Biochemist: A tyrosine on a loop of gamma-glutamylcyclotransferase marks the site for this minibinder.

Target: MKYYFAYGSNLDVDRLEKERLNKGGIYSVSRGLGRLDGYELVFNKPSAYFPGAGAANIQPNTAAHIFGTLNLMPQAGFDILDIYENVETQQYEQLEVDVVDMSTHTTVKAITYISLKHNVDGLKPRTGYMNHILAGADVLPAAYIDYLKSLPVMPD

Starting binder: EDEEDDEDLDEEDDEDESEEQREIDLEIIRALIEFAKAGRGAAIVFGNGGPAQVGRFNSLESLAKVVRKAPIPRRFRRRLLRRIREELA

Folding the sequences together gives this model.
Amino acid sequence: MKYYFAYGSNLDVDRLEKERLNKGGIYSVSRGLGRLDGYELVFNKPSAYFPGAGAANIQPNTAAHIFGTLNLMPQAGFDILDIYENVETQQYEQLEVDVVDMSTHTTVKAITYISLKHNVDGLKPRTGYMNHILAGADVLPAAYIDYLKSLPVMPD
Amino acid sequence: EDEEDDEDLDEEDDEDESEEQREIDLEIIRALIEFAKAGRGAAIVFGNGGPAQVGRFNSLESLAKVVRKAPIPRRFRRRLLRRIREELA
Repeated sequence: MKYYFAYGSNLDVDRLEKERLNKGGIYSVSRGLGRLDGYELVFNKPSAYFPGAGAANIQPNTAAHIFGTLNLMPQAGFDILDIYENVETQQYEQLEVDVVDMSTHTTVKAITYISLKHNVDGLKPRTGYMNHILAGADVLPAAYIDYLKSLPVMPD
Repeated sequence: EDEEDDEDLDEEDDEDESEEQREIDLEIIRALIEFAKAGRGAAIVFGNGGPAQVGRFNSLESLAKVVRKAPIPRRFRRRLLRRIREELA
């Protein structure tokens, strides 16, 4: 069992669990609040589906942190997620990070996904994409949700 | 009850379950039991047959309540409930 740290569209429990993991017979455990220090949220991964739209990504920033969900899952869960993150074509890649588990105030090792090869500045997420991120409101702090709602979007 | 569940599942073939899926299920069940016994707040998510549902629990008893009605495979539910009962004995 390993932790997965979700900060993008997989914050949406329907998208992560129903549409992806459960179809492969995988159930994640925990769905807790995590804080990733030293990274900032950006939307600089070009959408394969909508020209000019950006998907969620992270980049180093020592003055920043982001929130996400910690999801405990077997290795088979990451085999599924690698497909959806297009790891084979290097759209995203796995990154091991230290995440603060906000329920225990301890640091855990987690796997997240980062895009390093296709970054484009100035992109915005589409409204529907941002709604997947906002679906993390069952876990994410209210102030962080308010911050996300303030971010510019591209109309659907 | 256990016996009713066993009778309901007499028709289920173990042939439909791969060895890999069995090991995955047991690994997940072990983790669920560990969280429940530790009294740590945790969740399991159910995505079958409708909008995903988040079943939160913090004990063996609350885990059992969550999974009795969850839209999860009968074999997985039976193993998990059996393991919970063994831990409560």

Structural biologist: All structures and binding effects here are inferred by computation, not observed. Edits are in the binder, and each candidate is compared with the parent, the best design so far.

Biochemist: Take A to P at position 31 and A to S at 42. A31 rests against target M1, and A42 grazes target S30. Say whether they raise predicted binding.

Structural biologist: They don't; they lower it sharply, and no reliable pose emerges. Proline may disrupt the helix, but the edits aren't separated.

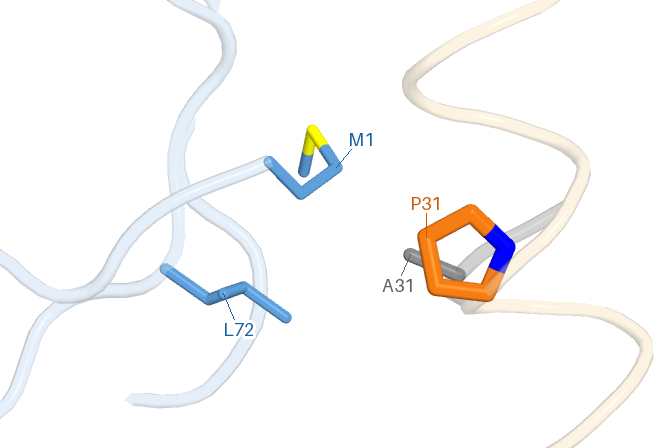
A to P at position 31, with the old side chain gray, the new one orange, and target M1 and L72 blue. These views use one predicted model apiece and draw its polar contacts as dashes; the text goes by what most predictions agree on, which may be fewer bonds.

Biochemist: Binder A43 pairs backbones with target S30, while R56 skims target R31, D138 and V139. Would I regret ordering A to W at position 43 with R to Y at 56?

Structural biologist: Probably; predicted binding gets worse. The pose shifts, with W43 keeping the pairing and meeting target R31, while Y56 finds no lasting partner. These contacts don't explain the decline.

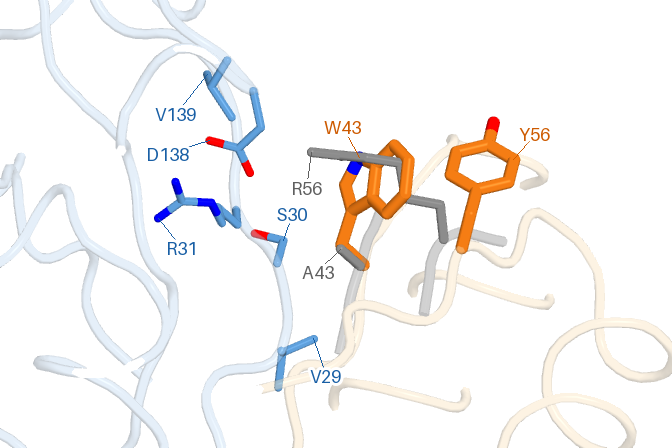
A to W at position 43 and R to Y at 56, with target S30, R31 and D138.

Biochemist: Consider L to F at position 32, which touches target V29, with A to T at 42, beside target S30. Is this candidate predicted to bind more strongly?

Structural biologist: Yes, and it becomes the parent. F32 still meets V29, and T42 hydrogen-bonds to the backbone of target R31. The binder shifts: its I44 replaces V45 against target V13 and E17, and A43 loses its pairing. Either edit could be responsible.

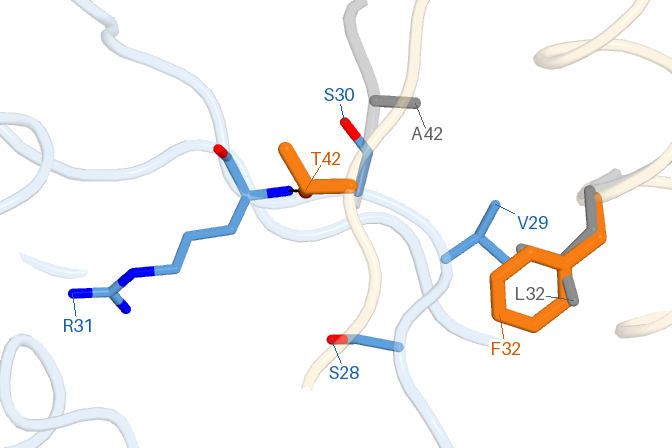
L to F at position 32 and A to T at 42, with target S28 through R31.

Biochemist: Binder F46 lies against target K18. Say whether F to V at position 46 raises binding.

Structural biologist: It doesn't; predicted binding is about flat, so the parent stays. V46 has no stable contact, suggesting the ring's contact with K18 contributes little.

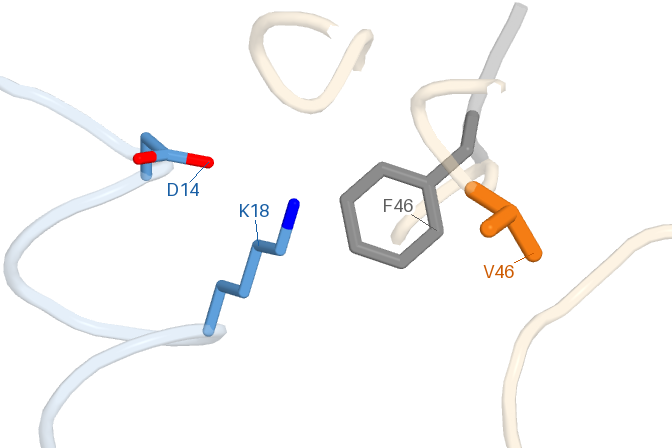
F to V at position 46, with target D14 and K18.

Biochemist: On the binder's helix, I28 meets target P74. Is I to W at position 28 something I'd regret?

Structural biologist: Probably; modelled binding is far worse, with no convincing pose. Tryptophan may be too bulky for this spot.

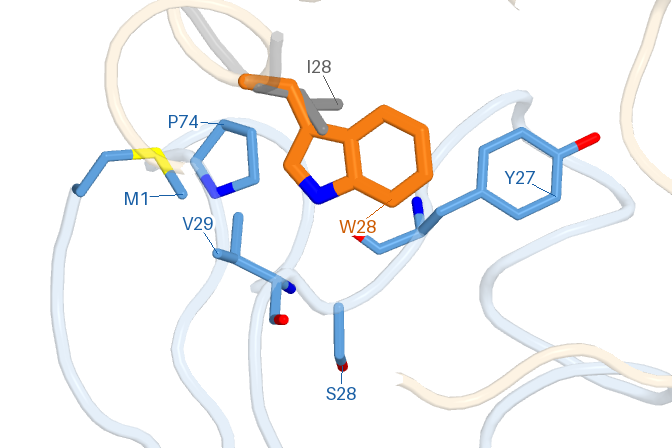
I to W at position 28, with target M1, Y27, V29 and P74.

Biochemist: F to L at position 32 restores leucine where the ring touches target V29. Is stronger binding predicted?

Structural biologist: No, it appears weaker, so F32 stays. Leucine still reaches V29, but the pose moves. Binder A43 regains its pairing, while T42 loses its hydrogen bond and R40 its salt bridge to target D101. The larger ring plausibly seats the helix better.

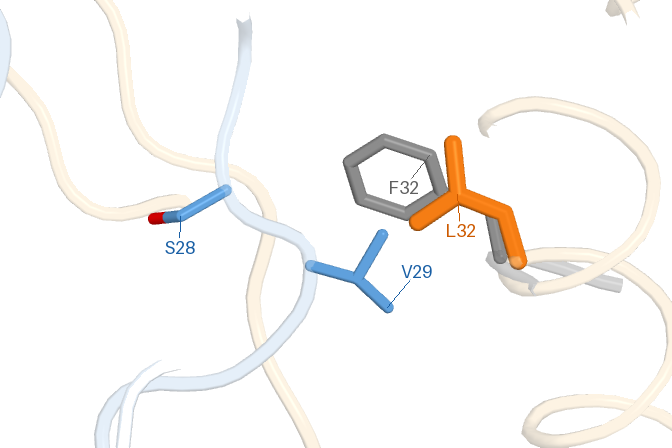
F to L at position 32, with target S28 and V29.

Biochemist: Binder T42 bonds to target R31, and loop residue P73 leans on target Y27. Say whether T to A at position 42 with P to I at 73 raises binding.

Structural biologist: It does in the prediction, and both carry forward. A42 only brushes target S30, while I73's backbone hydrogen-bonds to Y27. The pose shifts, restoring binder A43's pairing and V45's packing. Replacing proline frees a backbone NH, which may help, though neither edit is isolated.

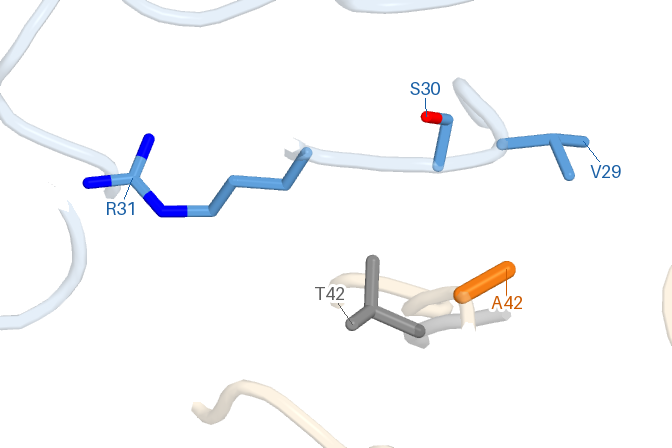
T to A at position 42, with target V29, S30 and R31.

Biochemist: Given that backbone bond to target Y27, would I regret I to Y at position 73?

Structural biologist: No, predicted binding improves, making this the parent. Y73 keeps the bond. Binder F32 gains contact with target S28, I44 with target Y27, and A43 adds a hydrogen bond to target S30. The benefit may be indirect, from settling neighbouring residues.

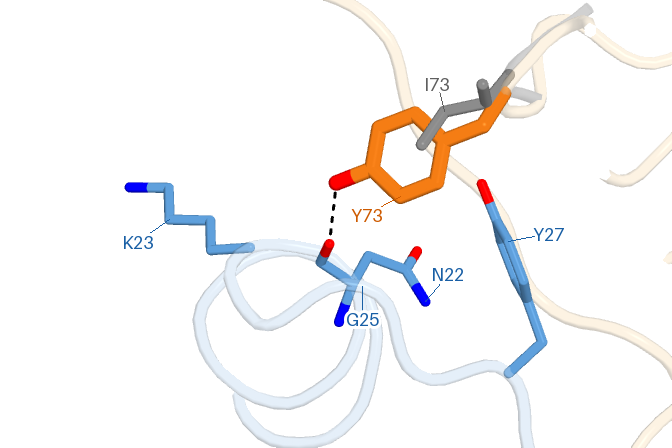
I to Y at position 73, with target N22, G25 and Y27.

Biochemist: Binder F46 now only skims target N22 and Y27. Is F to D at position 46 predicted to strengthen binding?

Structural biologist: No, it appears much weaker. D46 forms a salt bridge with target K18, but binder A43 loses its backbone pairing. Since valine is tolerated in an earlier parent, the trouble is probably the charge, which may cost hydration or displace the strand.

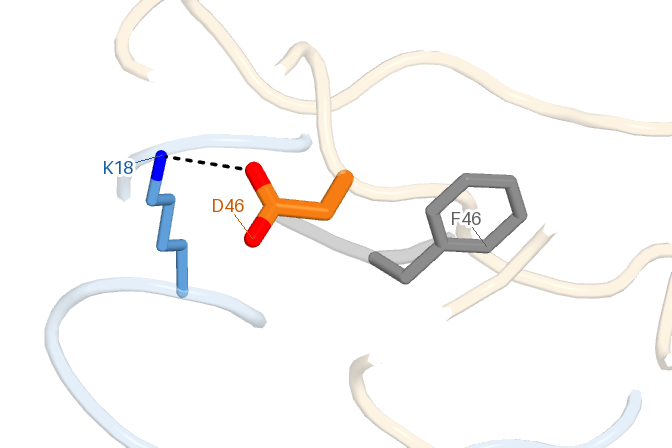
F to D at position 46, with target K18 and the old binder overlaid on the new pose.

Biochemist: Binder F35 nestles against target Y3, V29 and L72, and G50's backbone bonds to target K18. Say whether F to R at position 35 with G to L at 50 raises binding.

Structural biologist: It doesn't; computed binding falls steeply. R35 hydrogen-bonds to Y3 and still contacts the patch, but L50 loses the K18 bond and merely grazes target D14. Charge on a greasy surface or strain in the loop could each hurt.

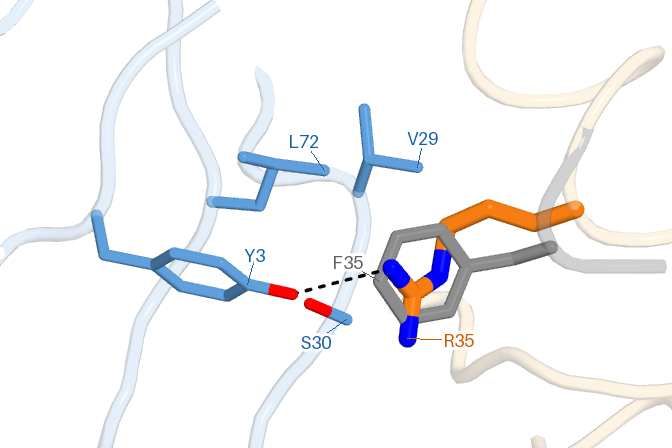
F to R at position 35, with target Y3, V29 and L72.

Biochemist: Binder R56 now forms a salt bridge with target D138, though near the target's like-charged R31. Would I regret R to Y at position 56 alone?

Structural biologist: Probably; predicted binding gets worse. Y56 hardly reaches D138, suggesting that arginine's salt bridge outweighs the repulsion.

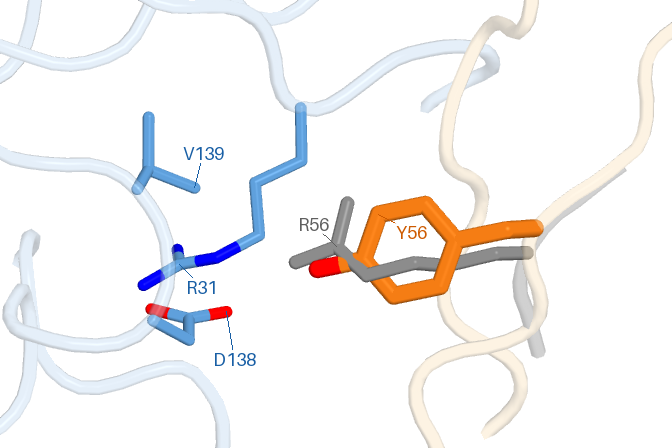
R to Y at position 56, with target R31, D138 and V139.

Biochemist: Take P to Q at position 51 and A to F at 52. In this loop, P51 brushes target D14 and K18; A52 contacts both, plus target V13, and its backbone bonds to D14. Is stronger binding predicted?

Structural biologist: No, it appears far weaker. Q51 has no consistent partner, and F52 keeps only K18. The ring may not fit, or the loop may need proline's rigidity.

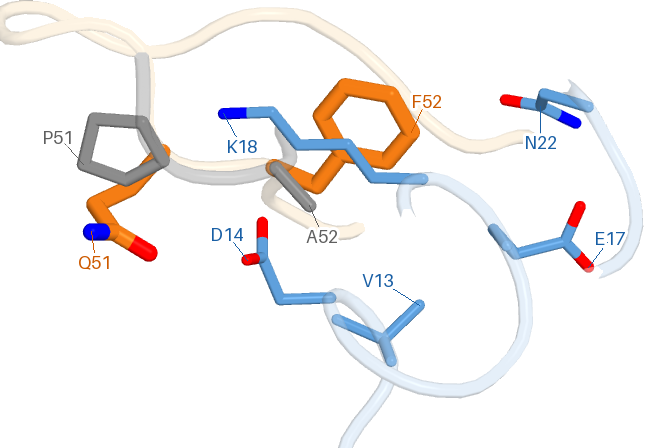
P to Q at position 51 and A to F at 52, with target V13, D14 and K18.

Biochemist: Binder F35 covers the patch around target L72, and G49 lightly touches target K18. Say whether F to W at position 35 with G to Q at 49 raises binding.

Structural biologist: It doesn't; modelled binding drops greatly. W35 keeps the patch and adds target S30, but Q49 holds nothing steadily and binder A43's pairing goes. Extra bulk or lost glycine flexibility might be responsible.

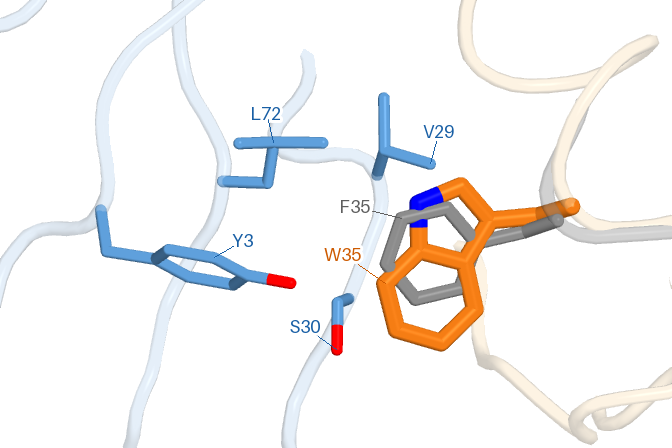
F to W at position 35, with target Y3, V29, S30 and L72.

Biochemist: Would I regret A to P at position 52, where alanine meets target V13, D14 and K18?

Structural biologist: Probably; predicted binding is much worse. P52 touches D14 and K18 but loses V13 and the hydrogen bond to D14, likely because proline has no backbone NH to donate.

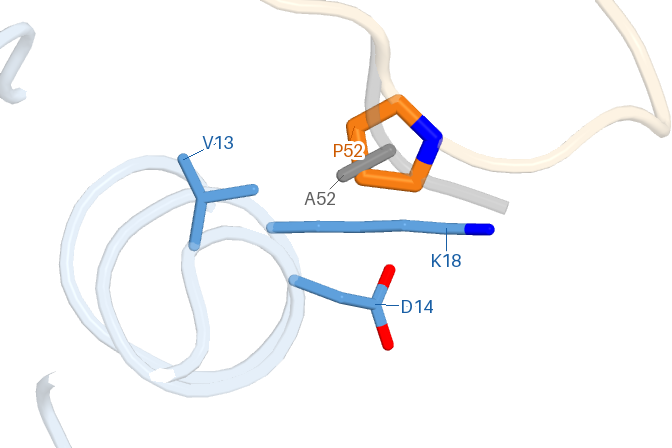
A to P at position 52, with target V13, D14 and K18.

Biochemist: Binder I24 contacts target A76, and F35 spans target Y3, V29 and L72. Is I to V at position 24 with F to L at 35 predicted to bind more strongly?

Structural biologist: No, far more weakly. V24 keeps A76, whereas L35 retains only V29. That suggests an underfilled patch, although the valine may contribute.

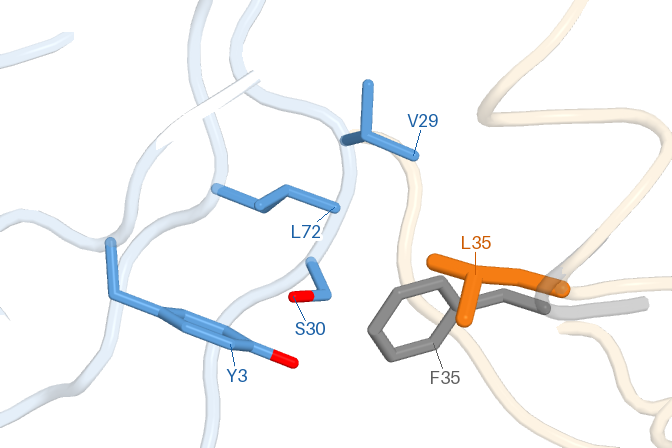
F to L at position 35, with target Y3, V29 and L72.

Biochemist: Binder R40 bridges to target D101, and A43 bonds to target S30. Say whether R to H at position 40 with A to N at 43 raises binding.

Structural biologist: It doesn't; expected binding falls sharply. N43 keeps the pairing and bonds to target R31's backbone, but the shorter, mostly neutral H40 loses the salt bridge. Packing on target Y27 also thins, and either loss could matter.

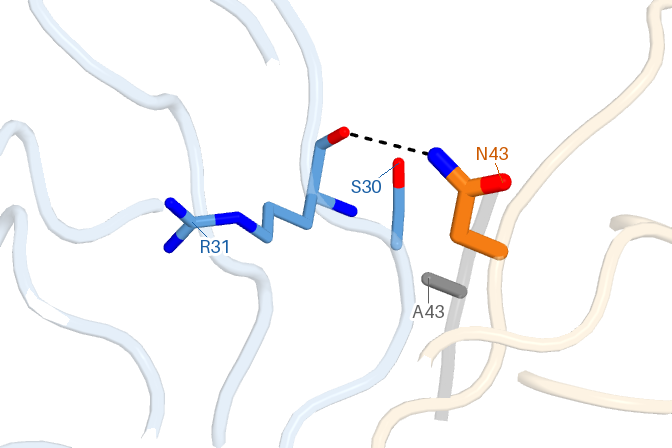
A to N at position 43, with target S30 and R31.

Biochemist: With binder A43 paired to target S30 and R56 to target D138, would I regret A to L at position 43 plus R to Q at 56?

Structural biologist: Probably; predicted binding is far worse. L43 leans on target R31 without the S30 bonds, and Q56 has no stable contact. The new packing seemingly cannot repay those polar losses.

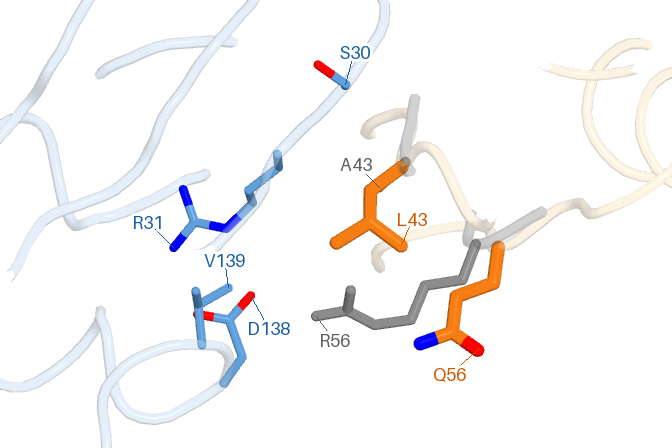
A to L at position 43 and R to Q at 56, with target S30, R31 and D138.

Biochemist: Which design comes out best?

Structural biologist: The one carrying L to F at position 32 and P to Y at 73. It is predicted to bind far better than the start, with a confidently modelled interface.

Final binder: EDEEDDEDLDEEDDEDESEEQREIDLEIIRAFIEFAKAGRGAAIVFGNGGPAQVGRFNSLESLAKVVRKAPIYRRFRRRLLRRIREELA

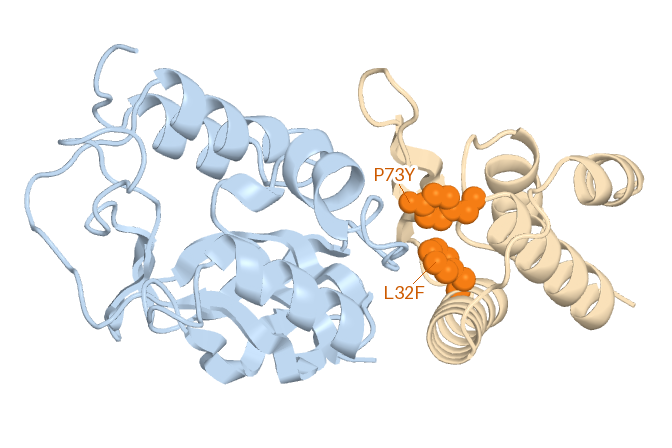
The final complex, with the target pale blue, the binder pale orange and side chains that differ from the start as orange spheres.

Biochemist: What does this target want from a binder?

Structural biologist: The predictions favor a helix with well-fitted hydrophobic side chains: I28 against target P74, F32 along target Y27 to V29, and F35 over target Y3, V29 and L72. Binder I44, I72 and F76 gather around target Y27, which also bonds to the backbone at position 73, where tyrosine is preferred.

They also favor small residues where the backbone makes the bond, A43 to target S30 and A52 to target D14, and arginines at 40 and 56 facing target D101 and D138.

They disfavor tryptophan at 28, leucine at 32, aspartate at 46, proline at 52 and tyrosine at 56. Replacing binder A31, F35, R40, A43, G49 or G50 also looks risky, though that evidence comes only from paired edits.